# Edits to a nanobody designed against GrlR

Target, the negative regulator GrlR from Enterobacterales: MKDGIYRVTFDSNQNDYGFGIVTVRNGSINGGDHTCYYQGVFVGDKVDLRVVTYNKNNTSVFGDLDKFNLDLSFREMPGGAVFDGCVSGRSDLKLKGSMHFLDDAV

Starting nanobody, numbered sequentially along the chain: QVQLQESGGGLVQPGGSLRLSCAASGDFDSLDAVGWYRQAPGHQRELVAVKVIYNETFYTESVKGRFTISRDNARKMVYLQMNSLKPEDTAVYYCNAGTFSAWDSSWDEGDYWGQGTQVTVSS

All structures and binding outcomes here come from computation, not experiment.

## Trial 1: S101P/S105R

In the binder's CDR3, S101 grazes target D84 and S105 has no stable contact. Predicted affinity increases, making S101P/S105R the running best. P101 still only grazes D84 and R105 finds no partner, so their contacts leave the gain unexplained.

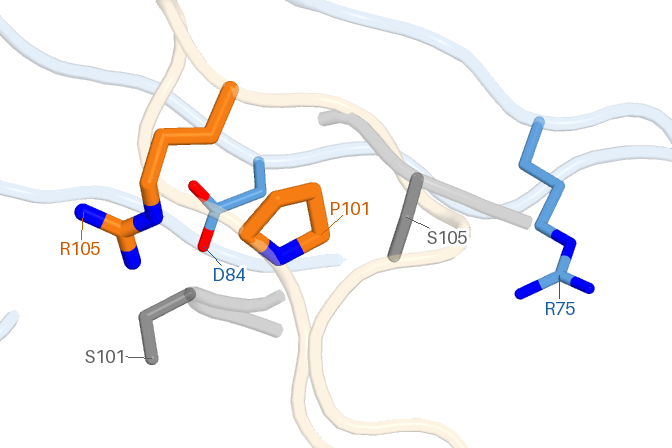
S101P/S105R near target R75 and D84, with old side chains gray, new ones orange and target residues blue. Each close-up shows one of several predicted models, with close polar atoms joined by dashes; a bond that most other predictions lack is treated as absent in the text.

## Trial 2: F58Q/D111T

CDR2 residue F58 rests against target M77, G80, V82, S98 and H100, while D111 in CDR3 lacks a steady partner. Predicted binding is much weaker, and both edits are dropped. The model cannot place the variant reliably, plausibly because glutamine cannot replace the ring's broad packing.

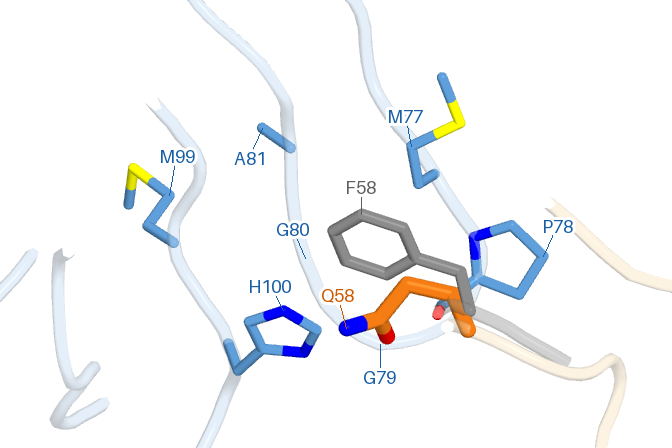
F58Q overlaid on the earlier pose, near target M77, G80 and H100.

## Trial 3: G98E/W103Y

In CDR3, G98 makes no lasting contact, while W103 touches target D71 and forms a backbone hydrogen bond with K46. Predicted affinity is higher, and both edits carry forward. E98 forms a salt bridge with target R75, while Y103 keeps the earlier contacts and adds packing against target K46 and L72. Either change could be responsible.

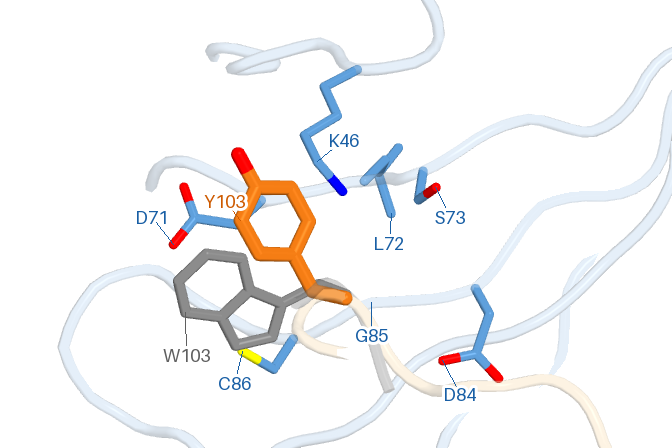
W103Y near target K46, D71 and L72.

## Trial 4: V50K/E56W

In CDR2, V50 contacts target M77, while E56 forms a salt bridge with target R7 and a hydrogen bond with H100. By the model, this variant is far less likely to bind than the running best. No reliable structure emerges. A charge beside methionine and the lost salt bridge are both plausible causes.

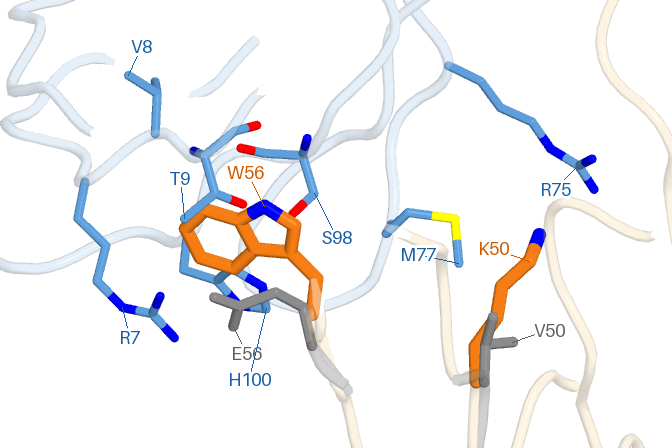
V50K/E56W overlaid on the earlier pose, near target R7, M77 and H100.

## Trial 5: V52G/F100I

V52 in CDR2 brushes target V82 and S98, and F100 in CDR3 lies against target V82, D84 and K96. Predicted affinity decreases sharply, so neither edit stays. The binder's placement becomes uncertain. Both edits remove nonpolar bulk, which may loosen packing around V82.

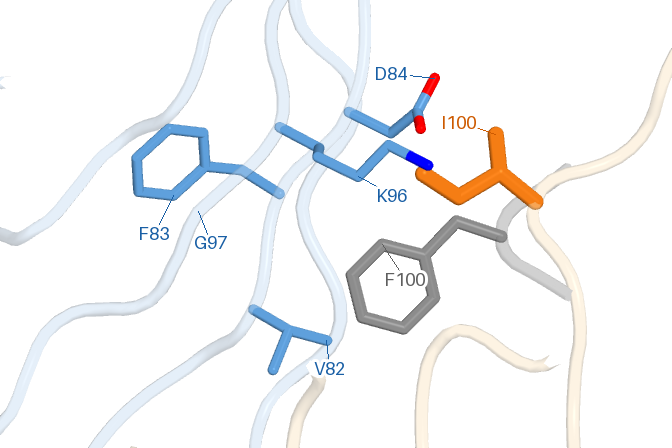
F100I overlaid on the earlier pose, near target V82, D84 and K96.

## Trial 6: A33L

A33 in CDR1 has no consistent target contact. With leucine, predicted binding is stronger, and A33L joins the running best. L33 just reaches target M77, suggesting that the longer nonpolar side chain fills some empty space.

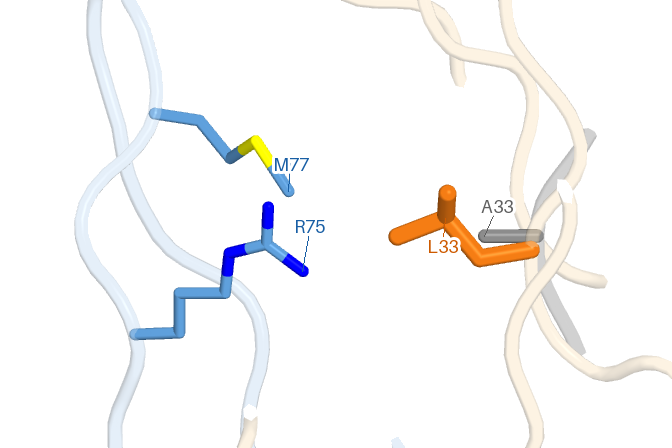
A33L near target R75 and M77.

## Trial 7: F100L

Binder F100 now sits against target V82, F83, D84 and K96. Predicted affinity is lower with leucine, so phenylalanine stays. L100 retains only D84, and hydrogen bonds from binder Y37 and W107 to the target disappear. A flat ring probably covers this stretch of sheet better than a branched side chain.

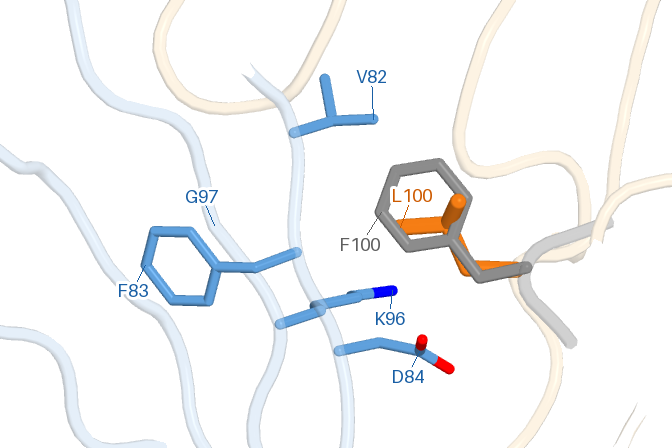
F100L near target V82, F83, D84 and K96.

## Trial 8: T57Y/F100Y

T57 in CDR2 lightly touches target H100, while binder F100 spans target V82, F83, D84 and K96. Predicted affinity is essentially unchanged, and the running best stands. Y57 remains peripheral. Y100 preserves the ring's contacts and adds a hydrogen bond to the backbone of target G97, though binder W107 loses contacts. The site appears to tolerate either ring.

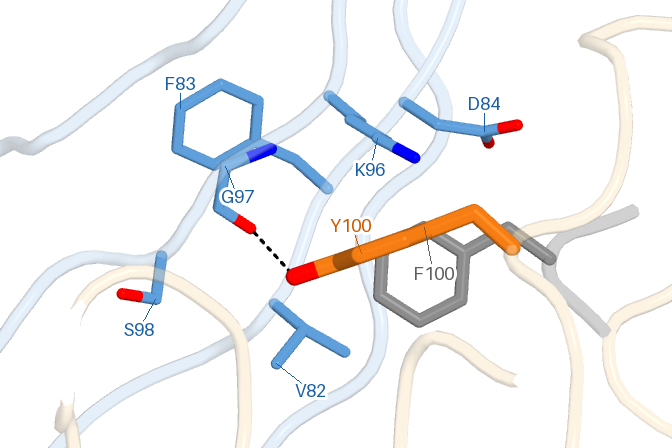
F100Y near target V82, D84, K96 and G97.

## Trial 9: D32S/Y103N

D32 in CDR1 forms a salt bridge with target K96, and Y103 in CDR3 lies against target K46, D71, L72 and S73. Predicted binding is weaker, and the pair is discarded. The binder shifts, with S32 touching K96 without a salt bridge and N103 only skimming target K94. Lost charge pairing and lost aromatic packing may both contribute.

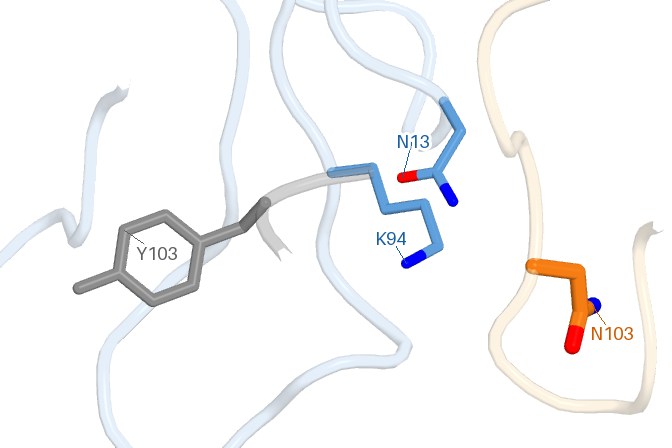
Y103N near target N13 and K94, with the old binder overlaid on the new pose.

## Trial 10: I53T/P101R

I53 in CDR2 leans on target K96, and P101 in CDR3 grazes target D84. Relative to the running best, predicted affinity decreases. T53 makes only faint contact with target D11 and K96. R101 gains a backbone hydrogen bond to D84, but binder Y37, Y54 and W107 lose hydrogen bonds to the target, which may outweigh that gain.

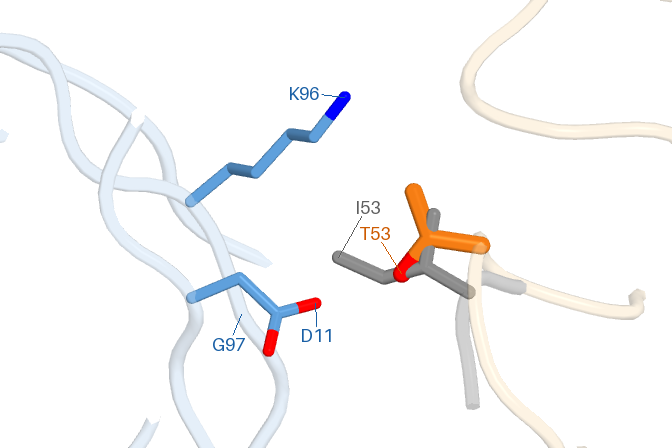
I53T near target D11 and K96.

## Trial 11: A102E

A102 in CDR3 forms a backbone hydrogen bond with target D84. Glutamate leaves predicted binding about the same and is not adopted. E102 keeps that bond and adds a salt bridge with target K94, whose benefit may be offset by the cost of stripping water from the charges.

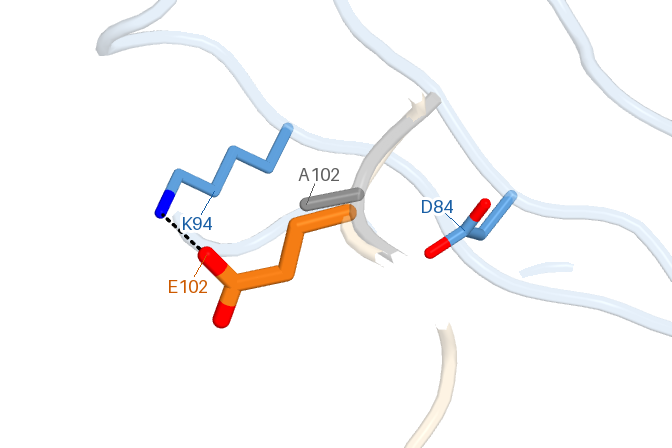
A102E near target D84 and K94.

## Trial 12: L33Y/Y59A

L33 in CDR1 and Y59 in CDR2 lightly contact target M77 and P78, respectively. Predicted affinity is much lower, so the running best holds. Y33 packs against M77 and A59 still brushes P78, which does not explain the drop. Crowding by the new tyrosine or lost support within CDR2 is possible.

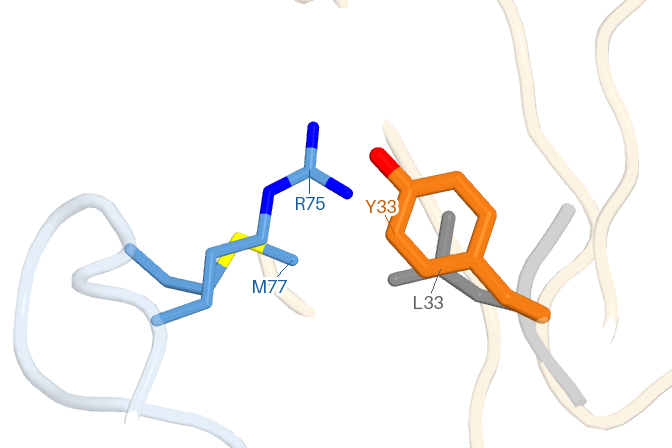
L33Y near target R75 and M77.

## Trial 13: E56Y

Binder E56 pairs with target R7 and both touches and hydrogen-bonds to target H100. The model makes E56Y far less likely to bind, and glutamate is retained. The variant has no dependable placement. As with tryptophan in trial 4, a bulky neutral ring probably cannot replace the charge facing R7.

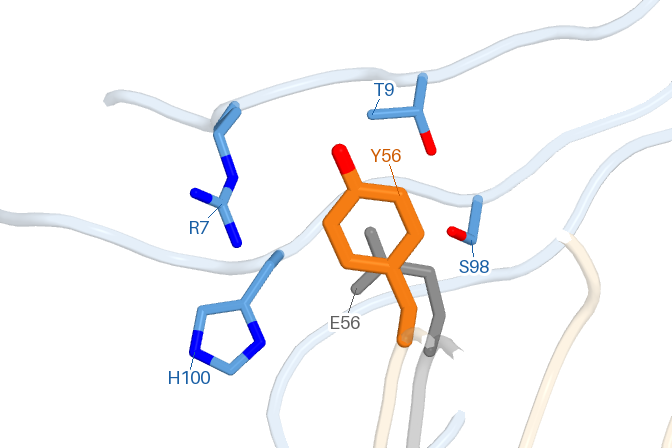
E56Y near target R7 and H100.

## Trial 14: I53F/D104L

I53 in CDR2 contacts target K96, whereas D104 in CDR3 has no stable partner. Predicted binding is much stronger, giving a new running best. F53 covers both target D11 and K96, while L104 still lacks a partner. Binder A102 gains packing against target D84 and G85 and a backbone hydrogen bond to K94, although binder Y54 lets go of D11. The larger ring may help, as may a resettled CDR3, but neither edit is tested alone.

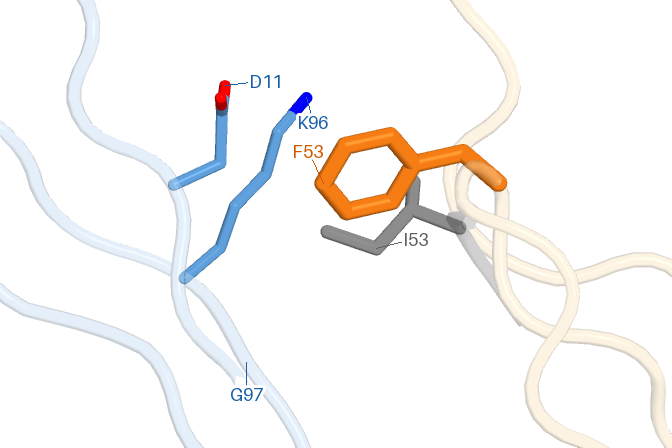
I53F near target D11, K96 and G97.

## Trial 15: L33D

Binder L33 now rests on target V82. With aspartate, predicted affinity decreases steeply, and the edit is rejected. The model yields no trustworthy complex, perhaps because burying a charge beside valine is costly.

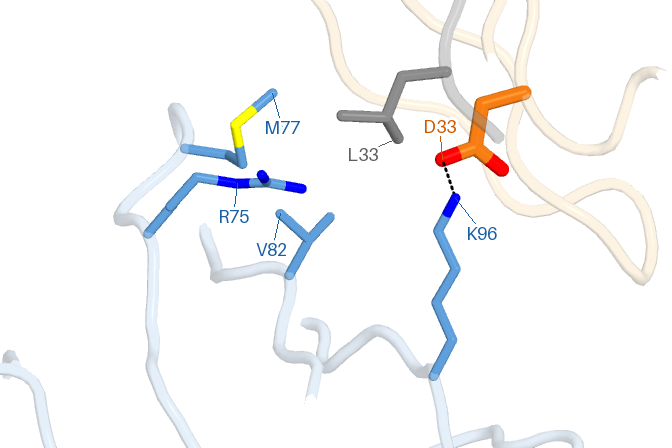
L33D near target R75, M77 and V82.

## Trial 16: V52L/F58S

In CDR2, V52 skims target V82 and S98, while F58 covers target M77, P78, G80, V82, S98 and H100. The variant is less likely to bind, by the model, and is set aside. L52 makes only light contacts, and S58 hydrogen-bonds to the backbone of P78. That bond seems a poor exchange for the ring's packing, consistent with trial 2.

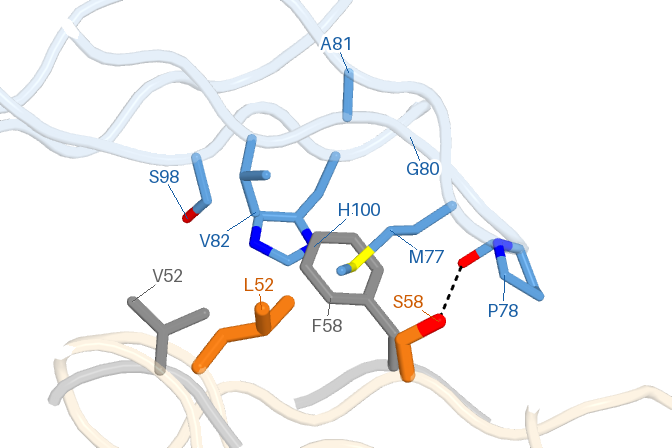
V52L/F58S near target M77, P78, V82 and H100.

## Trial 17: F100S

Binder F100 lies across target V82, D84 and K96. Predicted binding is far weaker with serine, leaving the running best in place. S100 hydrogen-bonds to D84, but the binder moves and its A102 loses a backbone bond to that same residue. The ring probably helps position CDR3.

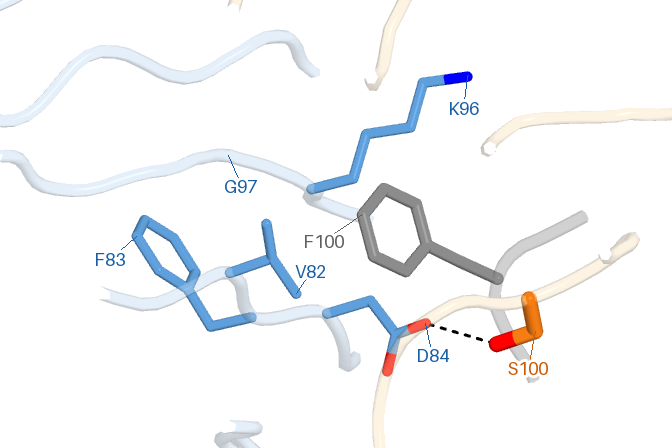
F100S near target V82, D84 and K96.

## Trial 18: L33V

This edit shortens binder L33, which contacts target V82. Predicted affinity is lower, so leucine remains. V33 only grazes target R75, and contacts gained elsewhere apparently do not compensate. Nonpolar character alone seems insufficient without leucine's reach.

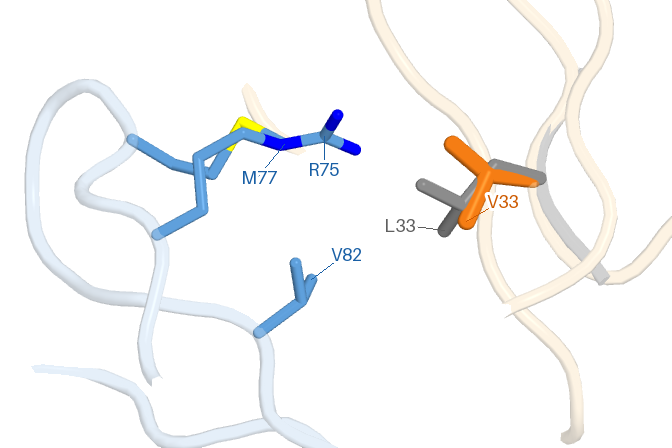
L33V near target R75, M77 and V82.

## The overall best and what the predictions favor

The overall best comes from trial 14 and carries A33L/I53F/G98E/S101P/W103Y/D104L/S105R. Its interface is modelled with confidence, and its predicted affinity is much higher than the starting design's.

Final sequence: QVQLQESGGGLVQPGGSLRLSCAASGDFDSLDLVGWYRQAPGHQRELVAVKVFYNETFYTESVKGRFTISRDNARKMVYLQMNSLKPEDTAVYYCNAETFPAYLRSWDEGDYWGQGTQVTVSS

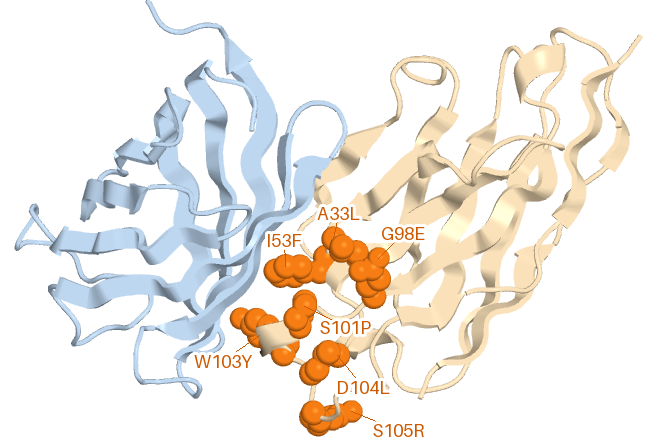
The final complex, with the target pale blue, the binder pale orange and side chains that differ from the start as orange spheres.

The predictions favor aromatic rings laid across GrlR's strands. Binder F58 covers the patch around target M77, V82 and H100, and binder F100 spans target V82, D84 and K96, where tyrosine also appears tolerated. Binder F53 meets target D11 and K96, and binder Y103 ends up against target K94, L95 and K96, although each arrived alongside another edit. At binder position 33, leucine fares better than alanine, valine or aspartate.

Around this core, the model favors acidic binder residues facing basic target residues: E56 with R7 and, on evidence from paired edits, D32 with K96 and E98 with R75. An extra salt bridge to target K94 brings no clear predicted gain.

The predictions argue against removing the binder's rings at 58 or 100, exchanging its E56 for an aromatic residue, or placing aspartate at 33 and, less certainly, lysine at 50, where the binder faces nonpolar target side chains.